# Tuning a minibinder against a ribonucleotide reductase activator

A tryptophan in a surface loop is the landmark of this site on the anaerobic ribonucleoside-triphosphate reductase-activating protein from the Terrabacteria group. Our 78-residue minibinder rests its own loop against that ring and lays two helices across the neighbouring surface. All structures and binding effects here are computed rather than measured, so they may be mistaken.

Target sequence: MKYNIVRKMDISNGPGVRVSVFMQGCEFHCKNCFNPETWSFENGKEFTQGTIDEVLNLCNQDYIKGLSILGGEPMHPKNIDGTTKLAKAFKEKYPNKNLWIWSGFKFDEDLKDKEVMKYVDVLVDGRYVDEMHNPNLKWRGSTNQRVIDVQKSLKDKKISFWE

Starting binder: SLEEEKERMMRELRRKKRQAEDNLENIDEQVRDGRYEGQDGVQRETPEEIKNKLLNLKEIVKEYLARVKREMKEIEAL

Structure prediction before any mutation:
């Protein structure tokens, strides 16, 4: 499994100041994707326990409000185990910081039963659809995408949107 | 022992200090070079919007660094 980049202080991918991890590899290849450099599974850097340890150390600063996982496709079968390991380690060490994940998969159809969902606070789900792009949207690029409060949705057994 | 506990706390504070200093240098490099890490995010912000956010972040990190340095002095006085 590979990742593209770790951003130490991301101000553009989720609320507040965050650490962001851009996973490498995606098979959706959406038109005008924001991160086409993350499509190839052959590029990027090896994702290791050392990568996880570095991310956790970066998060150990009081102005870092959370962790964002995005990039290519964090939930792809080749990536989901690494994403789950990172998500679990993060929430175990920082239970009061939030975890945001972006995925082209859908919560209710693809993801809700995955182990990683135990650790996710907010999921932005759905493929980017260029024809539905709206630059005024927060946290998502197109109107078909959803910003889901995962833990509330799992508890209530119906989709609750994050506000 | 007290000495062991102080050294543990100081190691953690030194790490935080180094991280904050590296982060300030990274912010300065982005502003100086005009290459902003946030330009390829989901929000599609303009370079000017990103620069303003970075300048605000710089002040937050400077305040954090000052708090870390103050805490280090307090530990040394124990």

Each mutant is built on the working design, the best binder so far, and compared with it. Mutations are always in the binder.

Mutant 1. Lys16, in the first helix, only grazes the target's Asn60. Is Lys16→Arg favourable or unfavourable for binding? Result: Neither; it is predicted to be neutral. Arginine keeps both the charge and the glancing contact. Some contacts shift in the binder's loop, to no net benefit, and lysine stays.

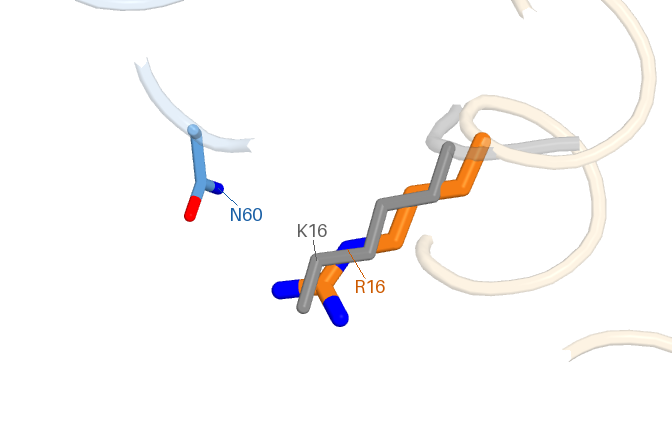
Lys16→Arg beside target Asn60, with the old side chain in gray, the new one in orange and the target in blue. Each close-up shows one of several predicted models, with close polar atoms joined by dashes; the text goes by what most predictions agree on, which may be fewer bonds.

Mutant 2. Arg44, in the binder's loop, lies against the target's Phe34. Will Arg44→Tyr let the binder engage the target more strongly? Result: No, far less strongly, by prediction. The mutant cannot be placed reliably on the target and is dropped. A rigid, neutral ring may be a poor substitute for arginine's flexible, charged chain.

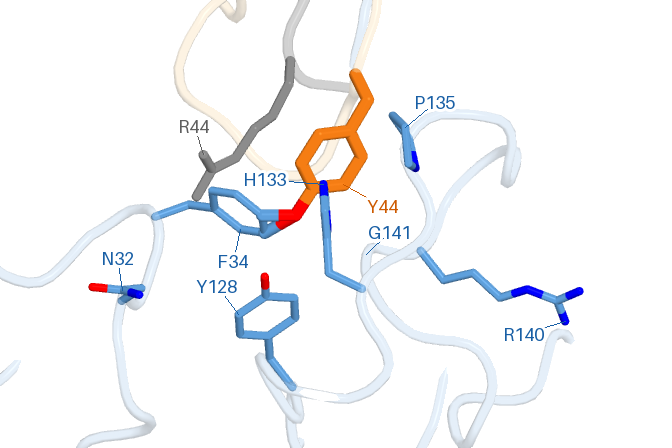
Arg44→Tyr, with target residues including Phe34, Tyr128 and Arg140.

Mutant 3. Leu57, in the second helix, rests on the target's Met9 and Val17. What is the impact of Leu57→Met on binding strength? Result: Predicted binding strength decreases. No dependable bound arrangement emerges. Both residues are hydrophobic, so this patch may prefer the branched shape of leucine, which stays.

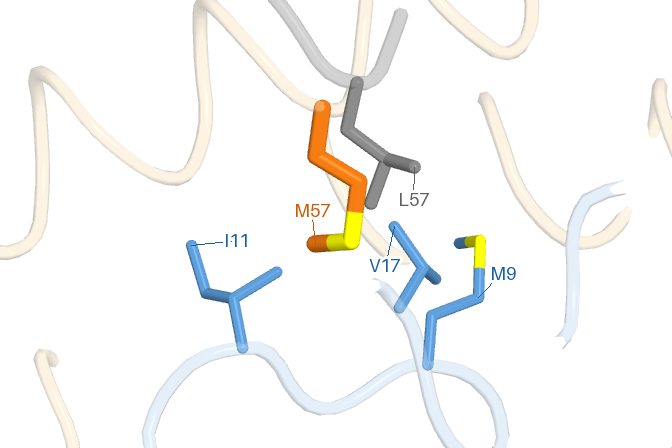
Leu57→Met with target Met9, Ile11 and Val17.

Mutant 4. Val42, in the loop, touches the target's Phe34 and Trp139, while its backbone hydrogen-bonds to target Asn13. Is Val42→Ile favourable or unfavourable? Result: Neither; it looks neutral in the prediction. Isoleucine keeps Asn13 and Trp139 but trades Phe34 for the target's Leu70, Trp102 and Arg140. The exchange seems to be even, and the working design is unchanged.

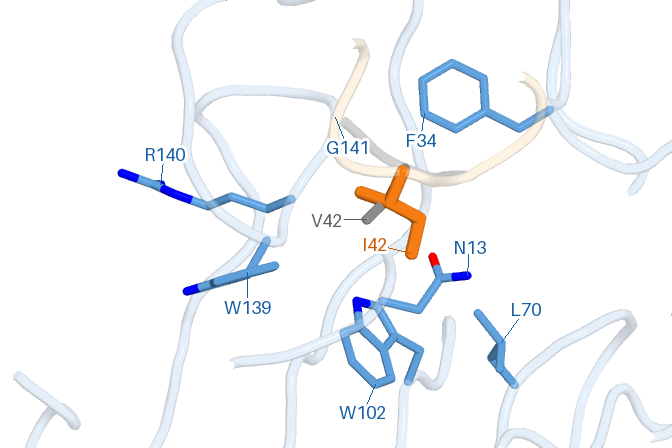
Val42→Ile among target residues including Phe34, Leu70, Trp102 and Trp139.

Mutant 5. Val42 sits by the target's Phe34 and Trp139, and Tyr64, in the second helix, covers target Gln61, Asp62 and Tyr63. Will Val42→Trp/Tyr64→Leu make the binder engage more strongly? Result: No, it is expected to bind far less strongly. The complex becomes too uncertain to read, and the pair is discarded. Added bulk at 42, the lost ring at 64, or both could be responsible.

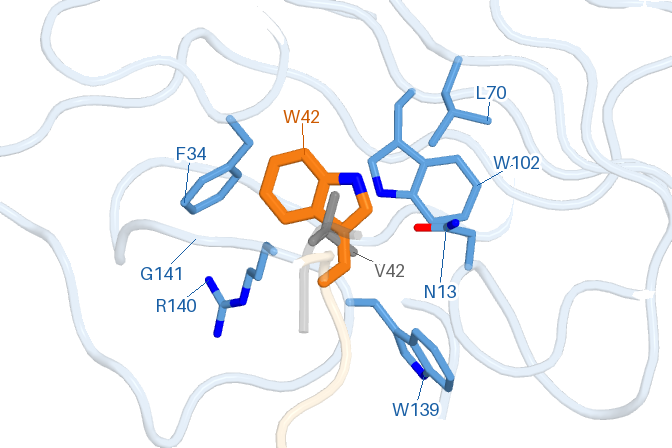
Val42→Trp, with target residues including Phe34, Trp102 and Trp139.

Mutant 6. Val42 offers a small nonpolar surface to the target's Phe34 and Trp139. How does Val42→His affect binding strength? Result: Computed binding strength is essentially unaffected. Histidine touches both rings, although the backbone hydrogen bond to target Asn13 is lost. The position appears to accept several medium-sized side chains, and valine remains.

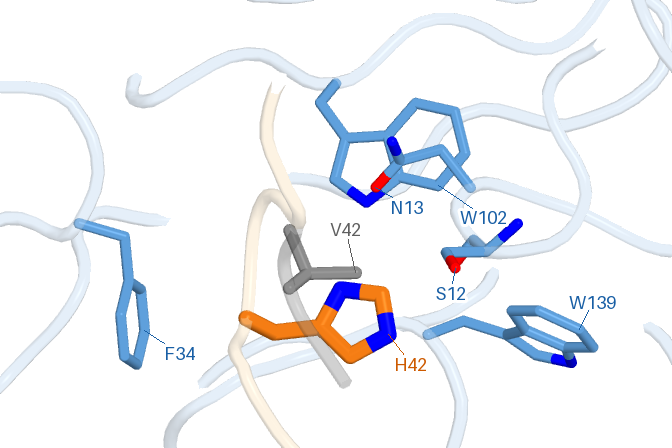
Val42→His with target Ser12, Asn13, Phe34, Trp102 and Trp139.

Mutant 7. Lys53, in the second helix, leans on the target's Ile11. Is Lys53→Met favourable or unfavourable? Result: Strongly unfavourable, as predicted. The binder finds no convincing position, so lysine stays. The original contact does not explain this, since methionine ought to suit an isoleucine neighbour; perhaps the charge helps hold the binder's own shape.

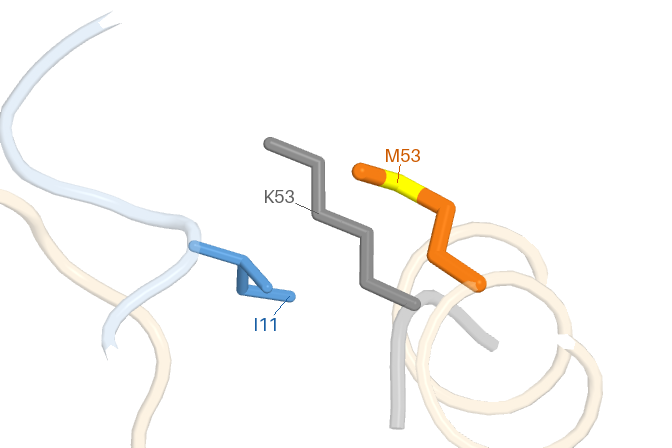
Lys53→Met beside target Ile11.

Mutant 8. Tyr64 spans the target loop formed by Gln61, Asp62 and Tyr63. Will Tyr64→Leu alone give stronger engagement? Result: No, modelled binding is far weaker. There is again no trustworthy complex, and tyrosine is retained, its broad ring probably covering this loop in a way leucine cannot. This mutation is enough to account for mutant 5, leaving the effect of Trp42 unknown.

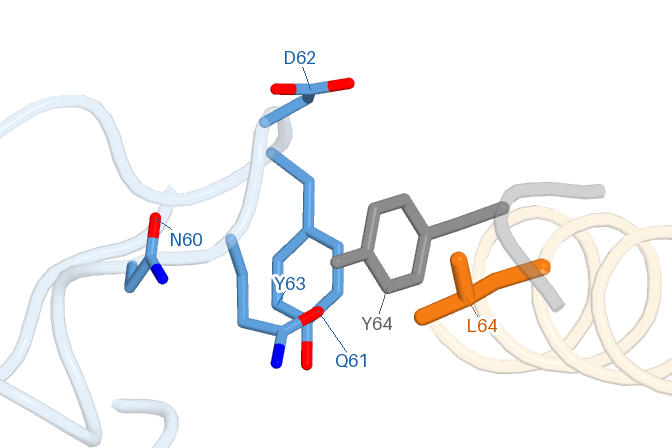
Tyr64→Leu with target Asn60, Gln61, Asp62 and Tyr63.

Mutant 9. Asn23, in the first helix, touches target Met9 and hydrogen-bonds to target Tyr63, while Asp40, in the loop, forms a salt bridge with target Arg7. What does Asn23→Arg/Asp40→Phe do to binding strength? Result: Predicted strength falls sharply. The binding geometry is unresolved, and neither mutation is kept. Both replace a small polar residue with a large one, so either might crowd the interface.

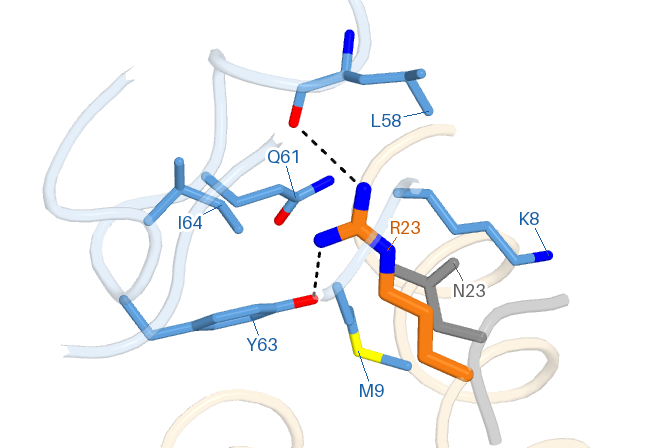
Asn23→Arg, with target residues including Lys8, Met9 and Tyr63.

Mutant 10. Gln19, in the first helix, lies against the target's Gln61. Is Gln19→Ile favourable or unfavourable? Result: Strongly favourable in the prediction. Isoleucine keeps that contact and also reaches Asn57 and Leu58 on a target helix, probably burying nonpolar surface better than glutamine does. The binder's Tyr64 and the backbone of Lys16 also gain hydrogen bonds to target Gln61. Ile19 joins the working design.

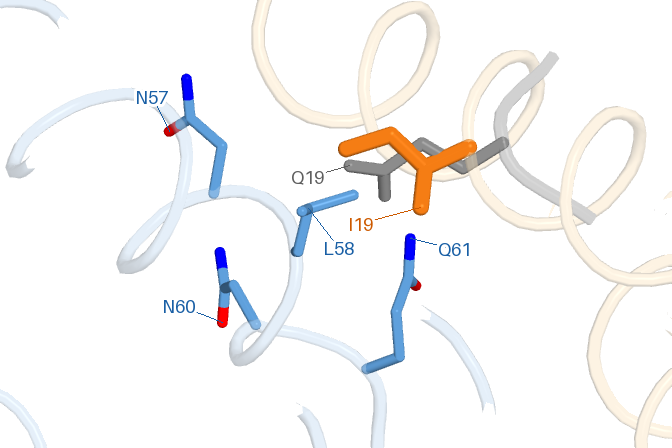
Gln19→Ile with target Asn57, Leu58, Asn60 and Gln61.

Mutant 11. Ile60, in the second helix, now only brushes the target's Tyr63. Will Ile60→Gln let the binder engage more strongly? Result: Yes, more strongly, by prediction. Glutamine makes equally little contact, but in the binder's loop, Glu37 and Val42 gain backbone hydrogen bonds to target Arg7 and Ser12 respectively, and Val42 meets target Trp102. The benefit may be indirect, as the local contact does not explain it. Gln60 is carried forward.

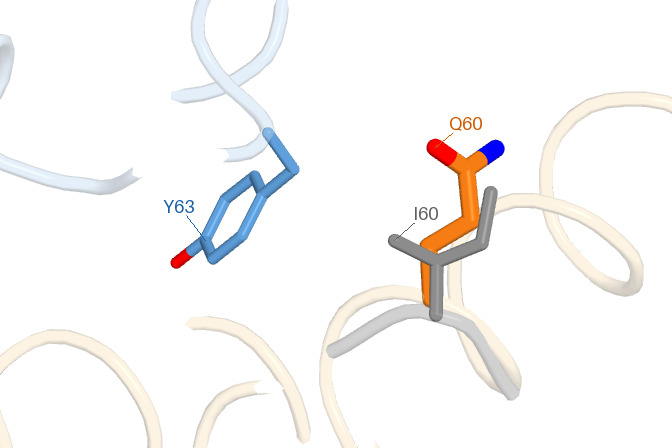
Ile60→Gln beside target Tyr63.

Mutant 12. Val42 now nestles against the target's Trp102, Trp139 and Arg140, with backbone bonds to target Ser12 and Asn13, while its loop neighbour Glu45 scarcely reaches Ser12. What is the impact of Val42→Ile/Glu45→Met? Result: Computed binding strength increases. Ile42 keeps valine's partners, and Met45 settles onto target Ile11 and Ser12. That new packing is a plausible cause, given that Val42→Ile looks neutral in mutant 4, but Met45 is not tested alone. Both mutations are kept.

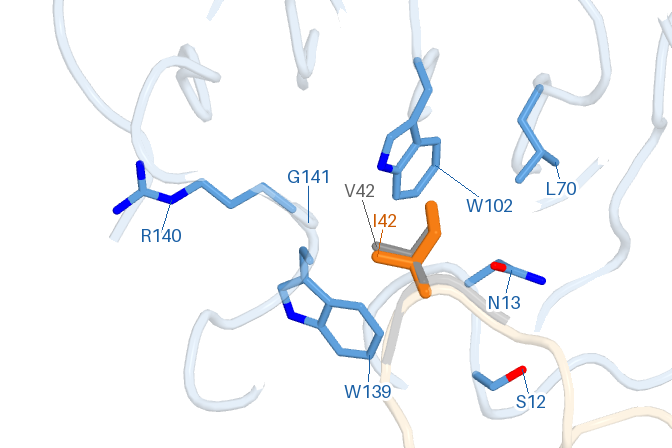
Val42→Ile, with target residues including Ser12, Trp102, Trp139 and Arg140.

Mutant 13. Ile19 fits against the target's Asn57, Leu58 and Gln61. Is Ile19→Tyr favourable or unfavourable? Result: It is predicted to be unfavourable. Tyrosine keeps Asn57 and Leu58 and reaches out to hydrogen-bond with target Glu54. However, it leaves Gln61, which also loses its bond to the binder's Lys16 backbone. A compact side chain seems to fit better, and isoleucine stays.

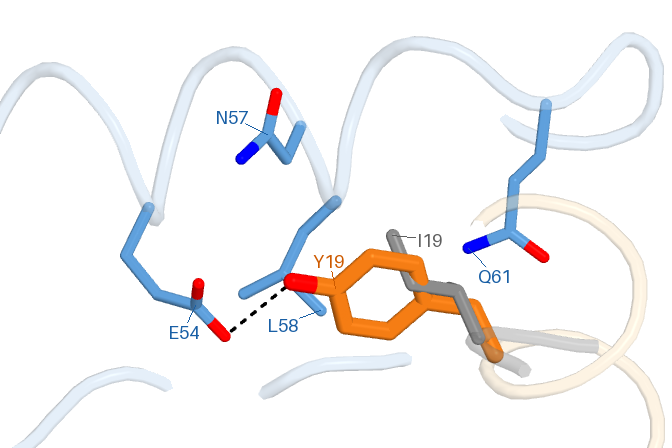
Ile19→Tyr with target Glu54, Asn57, Leu58 and Gln61.

Mutant 14. Lys16 bonds through its backbone to target Gln61, and Ile50, in the second helix, just skims target Ile11. Will Lys16→Tyr/Ile50→Lys strengthen engagement? Result: No, modelled binding weakens. Tyr16 lies on target Asn57 and Asn60 without the Gln61 bond, and Lys50 rests on Ile11. The loop finds new hydrogen bonds, but the binder's Glu37 and Asp40 lose their bonds to target Arg7, as does Glu12 to target Asn60. These losses may outweigh the gains, though neither mutation can be singled out. Both are dropped.

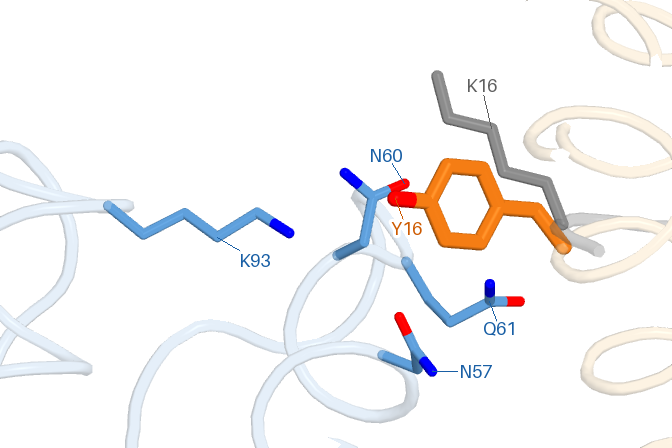
Lys16→Tyr with target Asn57, Asn60, Gln61 and Lys93.

Mutant 15. Asp40 pairs its negative charge with the target's Arg7. How does Asp40→Asn affect binding strength? Result: Predicted strength is about the same. The salt bridge disappears, leaving only a faint contact with target Phe34. The bridge apparently contributes little, perhaps because water competes for both charges. The working design keeps aspartate.

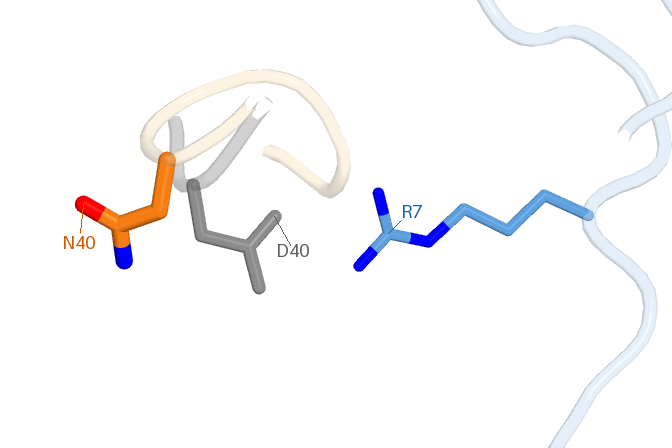
Asp40→Asn beside target Arg7.

Mutant 16. Arg67, in the second helix, forms a salt bridge with the target's Asp62. Is Arg67→Lys favourable or unfavourable? Result: Neither; the computed effect is neutral. Lysine preserves the bridge, suggesting that either positive residue serves, while the binder's Gln43 slips off target Lys138. Arginine stays.

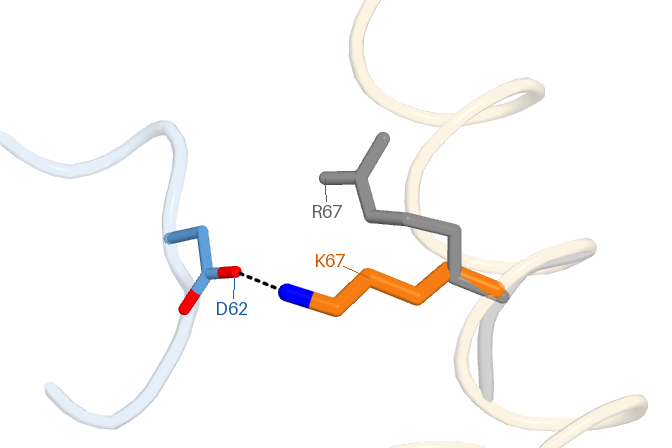
Arg67→Lys beside target Asp62.

The best design is mutant 12, which carries Gln19→Ile/Val42→Ile/Glu45→Met/Ile60→Gln. Its interface is modelled with confidence, and it is predicted to bind far better than the starting binder.

Final binder: SLEEEKERMMRELRRKKRIAEDNLENIDEQVRDGRYEGQDGIQRMTPEEIKNKLLNLKEQVKEYLARVKREMKEIEAL

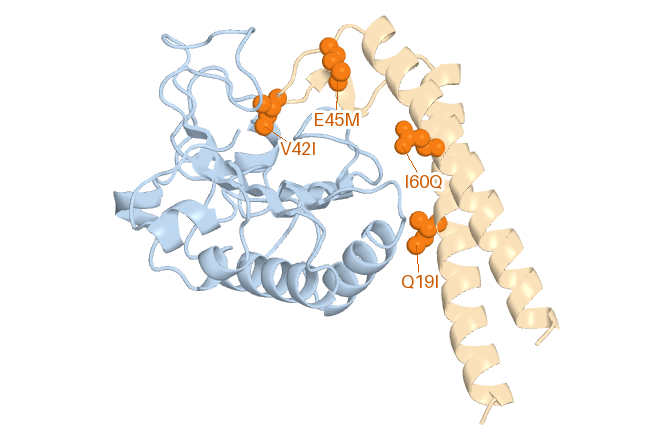
The final complex, with the target in pale blue, the binder in pale orange and the mutated side chains as orange spheres.

So what does this target want? In the helices, the predictions favour a compact hydrophobic residue at binder position 19, against target Asn57, Leu58 and Gln61. They also favour tyrosine at 64 over the target's Gln61 to Tyr63 loop, leucine at 57 on target Met9 and Val17, and lysine at 53 beside target Ile11. At the marginal position 60, polar glutamine is preferred to isoleucine.

In the binder's loop, they favour arginine at 44 and a medium-sized side chain at 42 against the target's tryptophans, with isoleucine there and methionine at 45 the best pairing tried. Position 40 can give up its charge, and 67 accepts lysine or arginine. The changes predicted to cost binding are tyrosine at 44 or in place of Ile19, methionine at 53 or 57, leucine at 64, and the pairs Asn23→Arg/Asp40→Phe and Lys16→Tyr/Ile50→Lys.